# Interface variants of a nanobody designed against a small CPxCG-related zinc finger protein

## The starting design

The starting design was a 121-residue nanobody (VHH) that sat against a small CPxCG-related zinc finger protein, using its complementarity-determining regions (CDRs) and part of its framework.

Starting design: QWQLVESGGGLVQAGGSLRLSCTASGFTVSDVIMGWYRQTAGNEREWVAWINTDGNAIYADSVKGRFTISRDNAKNTVYLQMNSLKPEDTAVYYCAAFEDLWRPGGGGLYWGQGTPVTVSS

Target: MACSLCRSEQLAFPVPDVAREHLPDDRPGAALCTRCLAVEPVDDPPPERPVFSGSIPGFPDGEAGAIVACLFALVDSLALYRAEISALASEAERRGVDVLLLVDRLASTDGVEPYFDVSRRSRQLAQLLYE

Computed backbone of the complex, before any changes:
Amino acid sequence: MACSLCRSEQLAFPVPDVAREHLPDDRPGAALCTRCLAVEPVDDPPPERPVFSGSIPGFPDGEAGAIVACLFALVDSLALYRAEISALASEAERRGVDVLLLVDRLASTDGVEPYFDVSRRSRQLAQLLYE
Amino acid sequence: QWQLVESGGGLVQAGGSLRLSCTASGFTVSDVIMGWYRQTAGNEREWVAWINTDGNAIYADSVKGRFTISRDNAKNTVYLQMNSLKPEDTAVYYCAAFEDLWRPGGGGLYWGQGTPVTVSS
């Protein structure tokens, strides 16, 4: 499955129940681009999550990784989805993920070129999360 | 209605340069992710470059260092400056706009009509 933005490999997964209410619609799956981290909805996701870290070094695995991917679906529209992004970040942090640190680490990872501006979105996320 | 119109394609000798333009109507180019793609007969469209809402640009490996995507918000136009052109760059070039990748009813993906580029050896 190829990313609509950069045509790189995508990792498709079922949207976790905890994240579903924070996404703009109720589609059952999402696909995370392994290069640009763009996330697109998927109507027929595989039943099991992939091992995210196998394709994206340092990316969280398990439900935490799926929650972070859902956060990345919204991050370039942060002004529109402030509450949803805050909730998804909280769910990821409950599972041991420091979202700000992760974004910085991914931006420094070979083969990863985030679709969003890391410096700007990190500042916006810091303001949102610390209020 | 969202529309994209490409221009600037043509015939150019290898090593030469060409600048493609994509003028948008119905939306502001700085509000969405804009991209350039290219297609040869019998193949799927190949990503060339995109520029996000913050102005960050990313390129396919095959064009990195030779092509530059940019935008002029006053003209609501996105450009692809293509330098050091090779015969392999011969294709129909398409501008694309990505309305919110995650939205009800599927993400909006809008294409222009394409502008042909031929690079002769």

All structures and changes in binding were computed, not measured. Residues are numbered sequentially along each chain, not by an antibody scheme.

Binder residues Ile33, Trp47, Trp50, Phe98 and Leu101 surrounded target Leu5, while binder Tyr37 hydrogen-bonded to the target backbone at Ser4 and Leu5. CDR2 followed the target loop from Glu113 to Asp117 and reached the helical Arg120 and Arg121. In CDR3, Trp102 lay in a site lined by target Leu23, Pro24, Ala30, Val39, Glu40, Pro41 and Ala73. Each step modified the best design so far and was compared with it.

## CDR2 and the neighbouring Leu5 cluster

Step 1 made the change Asp54Asn in CDR2. The aspartate had formed salt bridges with target Arg120 and Arg121, although it also lay near the acidic Asp76 and Asp117. Following this change, the complex showed impaired predicted binding, and the starting design was kept. Asparagine preserves the size of aspartate without its charge, but no reliable pose emerged to explain the decline.

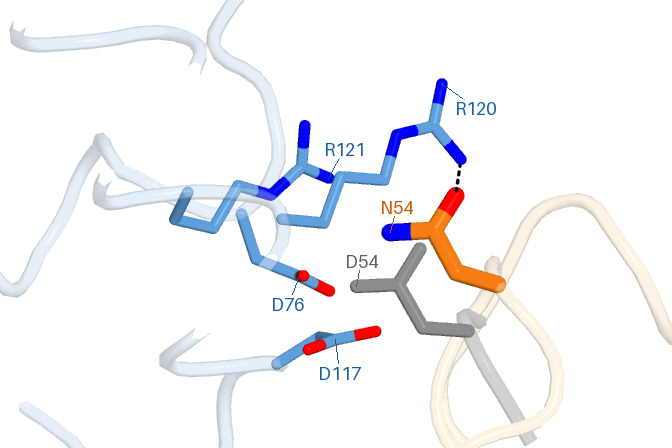
Asp54Asn, with the old side chain in gray, the new one in orange, and target Asp76, Asp117, Arg120 and Arg121 in blue. Here and below, any dashes link polar atoms that lie close in one sampled model; the text goes by what most predictions agree on, which may be fewer bonds.

Step 2 introduced Trp50Ile/Ile58Met in CDR2, where Trp50 had touched target Leu5 and Tyr115, and Ile58 target Glu113. Benchmarked against the best design so far, the variant ranked higher for predicted binding, and both changes were carried forward. Ile50 kept only the Leu5 contact, while Met58 reached target Cys36 as well as Glu113. A smaller hydrophobic group beside Leu5 or the longer reach of methionine may have helped, but their effects were not separated.

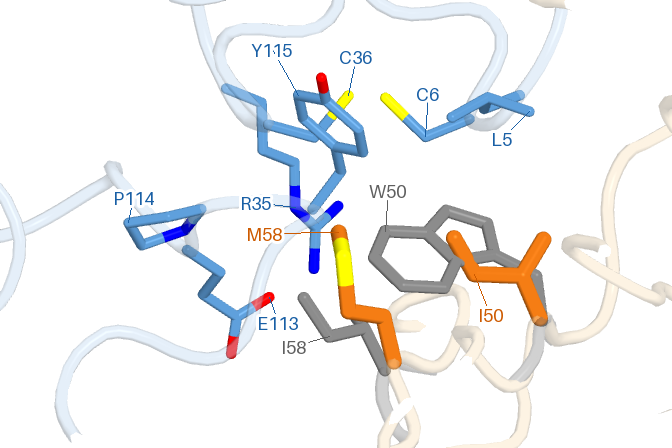
Trp50Ile/Ile58Met with target Leu5, Cys36, Glu113 and Tyr115.

Step 3, Asp54His, replaced the aspartate paired with target Arg120 and Arg121. The variant was predicted to bind the target far worse and was set aside. Its placement on the target was too uncertain for contacts to account for the result.

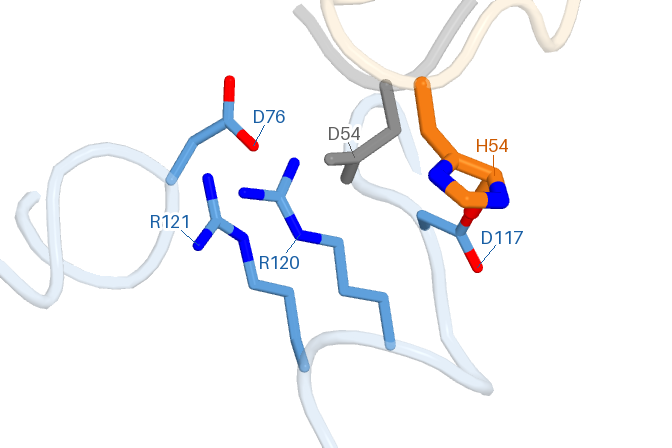
Asp54His with target Asp76, Asp117, Arg120 and Arg121.

In step 4, Leu101Met altered a CDR3 residue that had rested against target Leu5 and Tyr115. The variant was predicted to be a better binder, and the change was retained. Met101 instead contacted target Glu40 and Pro41, and its backbone hydrogen-bonded to Arg27. Nearby, binder Asp100 gained a hydrogen bond to target Tyr81, and binder Trp102 bonded to the backbone of target Val39. The flexible, unbranched side chain probably let CDR3 settle more closely along this target strand.

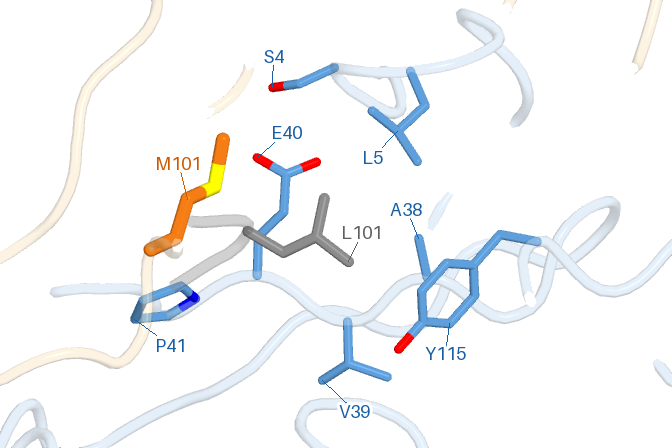
Leu101Met with target Leu5, Val39, Glu40, Pro41 and Tyr115.

Step 5 tested Asp54Tyr, again at the residue bridging target Arg120 and Arg121. Predicted affinity declined sharply, and aspartate stayed. Tyr54 touched those arginines and target Asp117 and hydrogen-bonded to Arg121, but the salt bridges disappeared and binder Thr53 and Asn56 lost contacts. The bulky ring may have displaced its CDR2 neighbours.

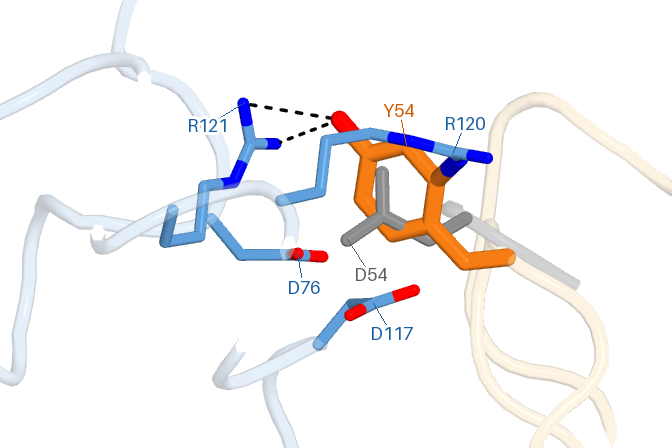
Asp54Tyr with target Asp76, Asp117, Arg120 and Arg121.

## The CDR3 site and the Tyr115 loop

Step 6 combined Asn56Leu/Trp102Ser. Asn56 had touched target Asp117, while Trp102 had filled the largely hydrophobic site around target Leu23, Val39 and Ala73. The pair amounted to a large downgrade in predicted binding and was dropped. Leu56 still touched Asp117, whereas Ser102 made only a backbone hydrogen bond to target Tyr81. Emptying the tryptophan site was the likelier cause, although this step did not isolate it.

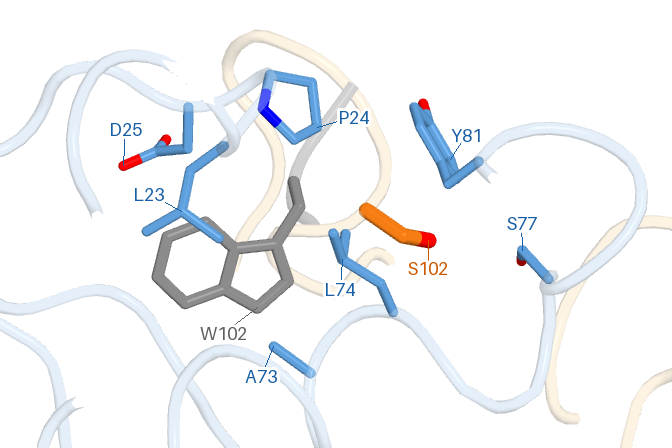
Trp102Ser with target Leu23, Asp25, Ala73, Leu74 and Tyr81.

Step 7, Asn52Phe, replaced a CDR2 residue that had hydrogen-bonded to the backbone of target Tyr115. Following the change, modelled binding was greatly impaired, and asparagine was kept. Phe52 touched Tyr115 without that bond, and binder Ile33, Thr53 and Asn56 also lost contacts. A small polar group probably suited this stretch of backbone better than a large ring that could not bond to it.

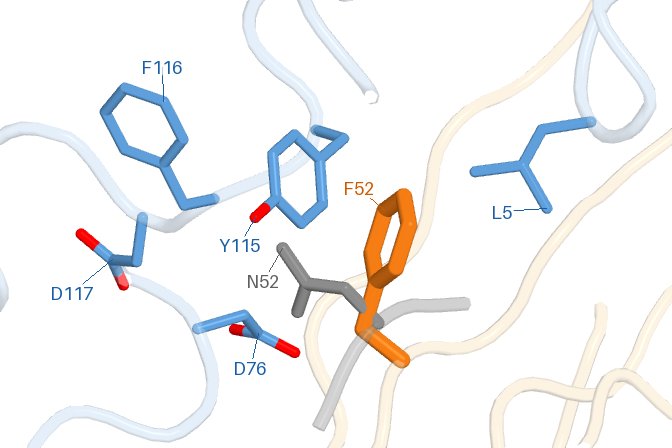
Asn52Phe with target Tyr115, Phe116 and Asp117.

In step 8, Asp100Glu lengthened the CDR3 side chain that had bonded to target Tyr81. Against the best design so far, the variant ranked lower for predicted binding and was not kept. Glu100 lost Tyr81 and merely grazed target Ser77. Since the charge was unchanged, the extra methylene had probably moved the carboxylate out of bonding position.

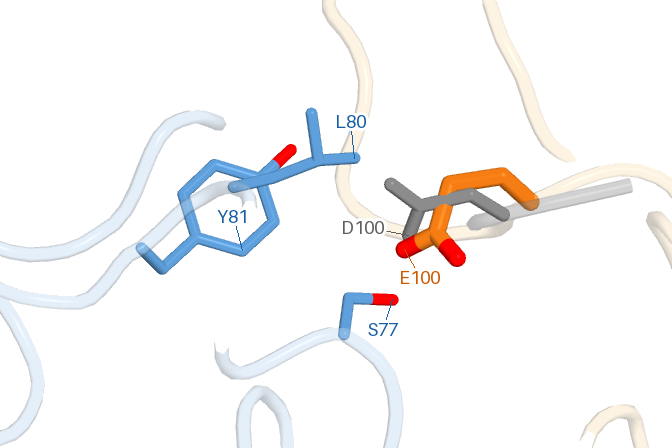
Asp100Glu with target Ser77, Leu80 and Tyr81.

Step 9, Trp102Ala, removed the ring that had spanned the target's Leu23 loop, Val39 strand and Ala73 helix. The variant was expected to bind far worse and was discarded. Ala102 contacted only target Tyr81, and the salt bridges from framework Asp61 and Lys64 to target Arg35 and Glu113 were lost. As with serine, a small side chain apparently could not replace the broad packing surface of tryptophan.

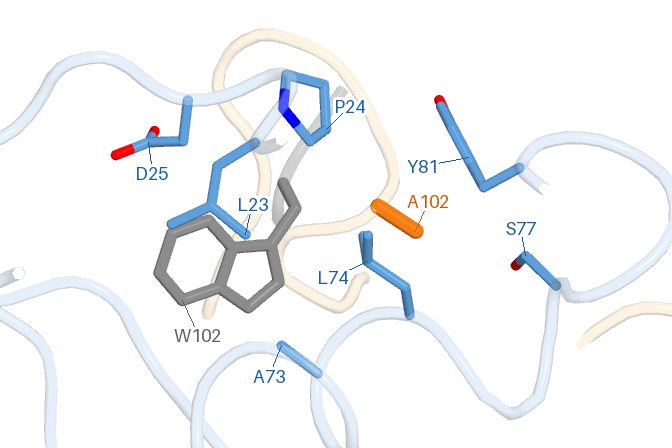
Trp102Ala with target Leu23, Asp25, Ala73, Leu74 and Tyr81.

## CDR1 and the polar contacts

Step 10 introduced Ile33Leu/Asp54Asn. Ile33 in CDR1 had touched target Leu5 and Tyr115, and Asp54 had paired with target Arg120 and Arg121. The variant was assessed as probably a much worse binder, and neither change was kept. Leu33 retained only Tyr115, Asn54 touched Arg120 without a salt bridge, and binder Ile50 lost Leu5. The hydrophobic cluster and the charged patch may have loosened together.

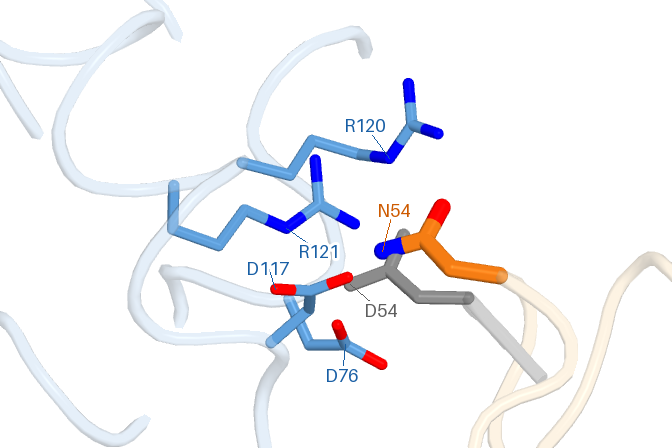
Asp54Asn with target Asp76, Asp117, Arg120 and Arg121.

Step 11, Ile33Leu/Asp100Ala, altered the same CDR1 residue along with the partner of target Tyr81. Predicted affinity declined, and the pair was rejected. Leu33 kept target Leu5 and Tyr115, but Ala100 made no lasting contact, and binder Trp102 lost its bond to target Val39. Loss of the Tyr81 interaction, also seen with glutamate, was a plausible cause.

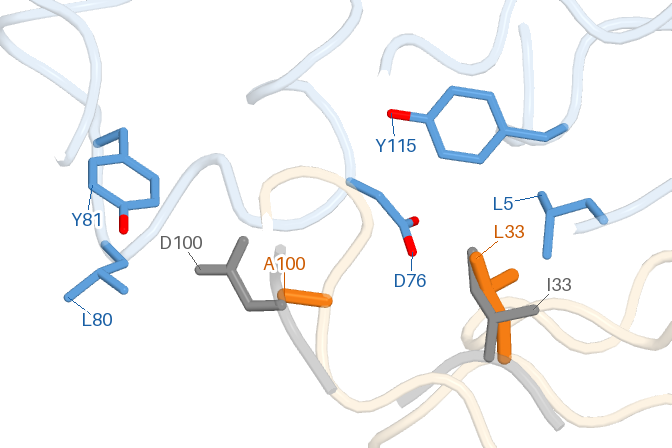
Ile33Leu/Asp100Ala with target Leu5, Tyr81 and Tyr115.

## The Glu40–Pro41 strand

Step 12, Met101Ile, replaced the methionine lying against target Glu40 and Pro41. This was a predicted downgrade to binding, and methionine remained. Ile101 touched only Pro41 and lacked the backbone bond to target Arg27. The shorter, branched side chain probably could not extend as far along the strand.

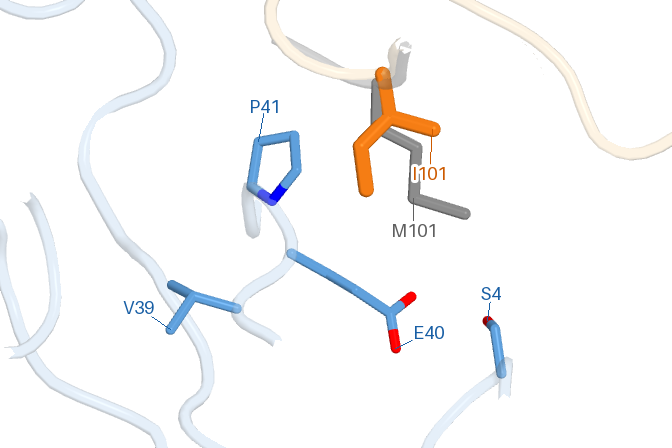
Met101Ile with target Val39, Glu40 and Pro41.

Step 13 put a polar group at the same strand contact with Met101Asn. Following the change, computed binding was severely impaired, and the variant was dropped. Asn101 kept the backbone bond to target Arg27 and the Pro41 contact but lost Glu40. That bond alone therefore seemed insufficient, and both length and nonpolar character probably mattered.

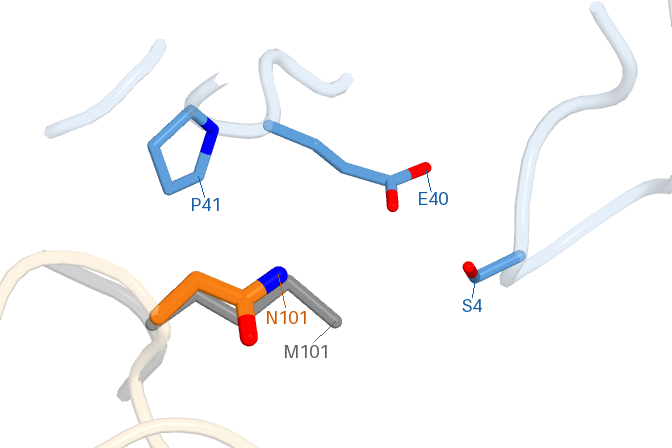
Met101Asn with target Ser4, Glu40 and Pro41.

## The charged patch and the rim of the Leu5 cluster

Step 14 combined Asp54Ala/Gly106Ser. Asp54 had bridged target Arg120 and Arg121, while Gly106 in CDR3 had only brushed target Arg27. The variant ranked about equally with the best design so far for predicted binding and was not adopted. Ala54 touched only target Asp117, and Ser106 had no consistent partner. The salt bridges thus appeared dispensable in this variant. Alanine may have relieved repulsion from target Asp76 and Asp117 without adding bulk or a polar group to satisfy, although compensation by Ser106 could not be excluded.

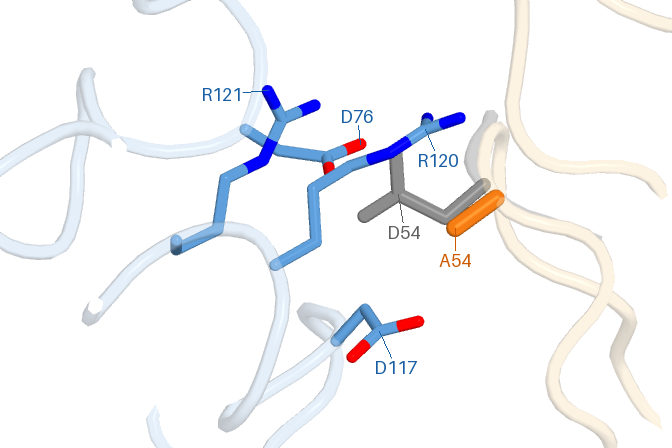
Asp54Ala with target Asp76, Asp117, Arg120 and Arg121.

Step 15 tested Ile33Leu alone, at the contact with target Leu5 and Tyr115. The variant was predicted to bind about equally well, and isoleucine stayed. Leu33 made the same contacts, suggesting that either isomer fitted and that the declines in steps 10 and 11 owed more to the accompanying changes.

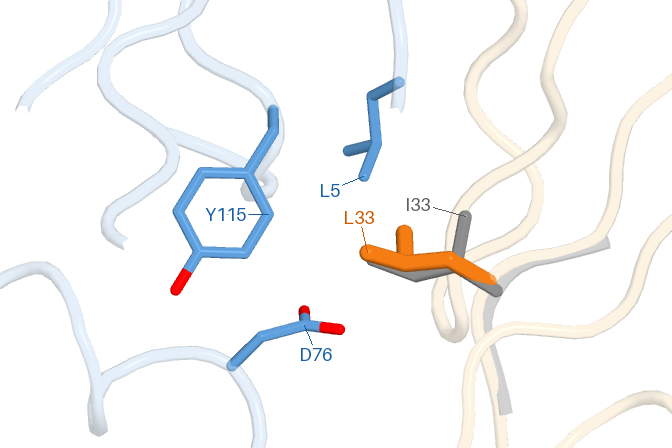
Ile33Leu with target Leu5, Asp76 and Tyr115.

In step 16, Phe98Asn replaced a CDR3 ring that had covered target Ser4 and Leu5. The variant was modelled as a worse binder and was set aside. Asn98 retained only Leu5, and the small amide probably shielded this hydrophobic residue less well.

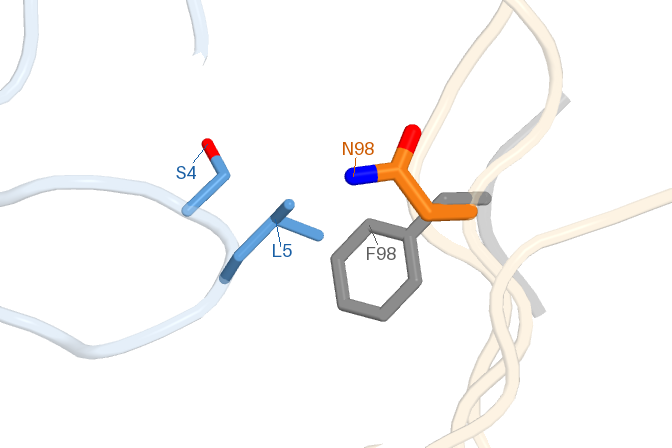
Phe98Asn with target Ser4 and Leu5.

Step 17, Thr53Lys, altered a CDR2 residue that had hydrogen-bonded to target Asp76 and Arg121. Predicted affinity improved, and the change was carried forward. Lys53 gave up those bonds but still lay against Asp76 and bonded to target Ser77. Its length probably brought Ser77 within reach, and its positive charge may have eased the repulsion between binder Asp54 and target Asp76.

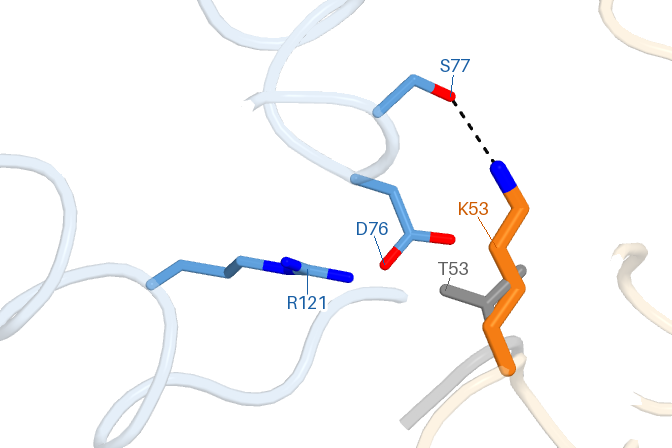
Thr53Lys with target Asp76, Ser77 and Arg121.

Step 18 introduced Asn56His/Pro104Asp, where Asn56 had touched target Asp117 and Pro104 target Pro24. The pair represented a downgrade in predicted binding and was not retained. His56 contacted target Phe116 and Asp117 and bonded to the Pro114 backbone, but Asp104 scarcely reached Pro24, and binder Lys53 lost contact with target Asp76. These losses may have outweighed the gains, although neither change was tested alone.

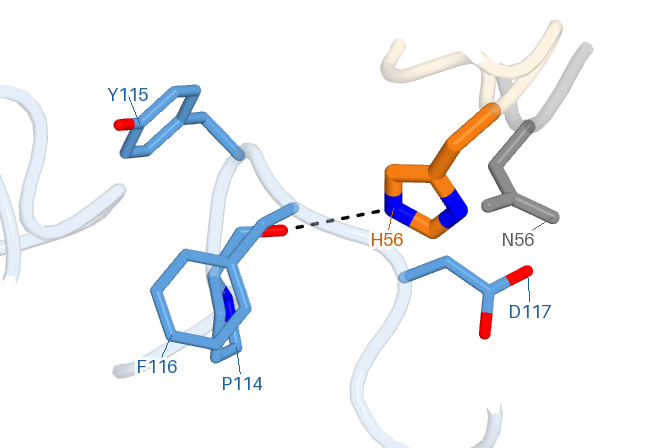
Asn56His with target Pro114, Tyr115, Phe116 and Asp117.

## The whole interface

The best design overall carried Trp50Ile/Thr53Lys/Ile58Met/Leu101Met. It ranked far above the starting design for predicted binding, and its interface was modelled with confidence.

Final design: QWQLVESGGGLVQAGGSLRLSCTASGFTVSDVIMGWYRQTAGNEREWVAIINKDGNAMYADSVKGRFTISRDNAKNTVYLQMNSLKPEDTAVYYCAAFEDMWRPGGGGLYWGQGTPVTVSS

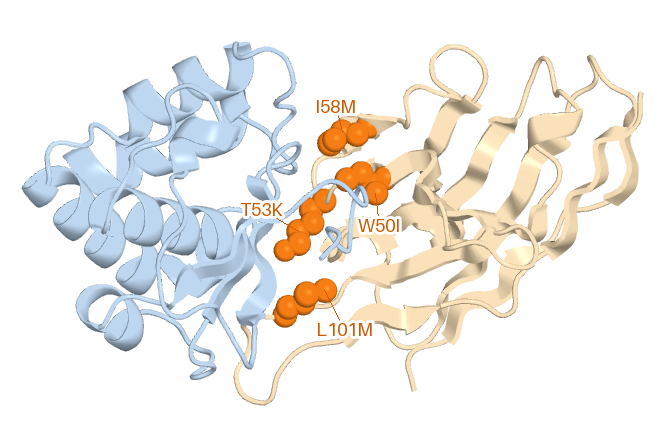
The final complex, with the target in pale blue, the binder in pale orange and the side chains that differ from the start as orange spheres.

The predictions favoured a binder that enclosed target Leu5 with hydrophobic side chains: isoleucine or leucine at 33, phenylalanine at 98, and Ile50, which was tested only together with Met58. Framework Tyr37 and Trp47 also held this loop but were never varied. In CDR3, the predictions favoured a large aromatic anchor, tryptophan, at 102, methionine at 101 along target Glu40 and Pro41, and aspartate at 100 facing target Tyr81. In CDR2, they favoured asparagine at 52 for the target's Tyr115 backbone, lysine at 53 beside target Asp76 and Ser77, and aspartate at 54, where alanine was tolerated alongside Gly106Ser.

They disfavoured rings at binder positions 52 and 54, asparagine at 54 or 98, a longer or truncated side chain at 100, branched or polar residues at 101, and small residues in place of Trp102.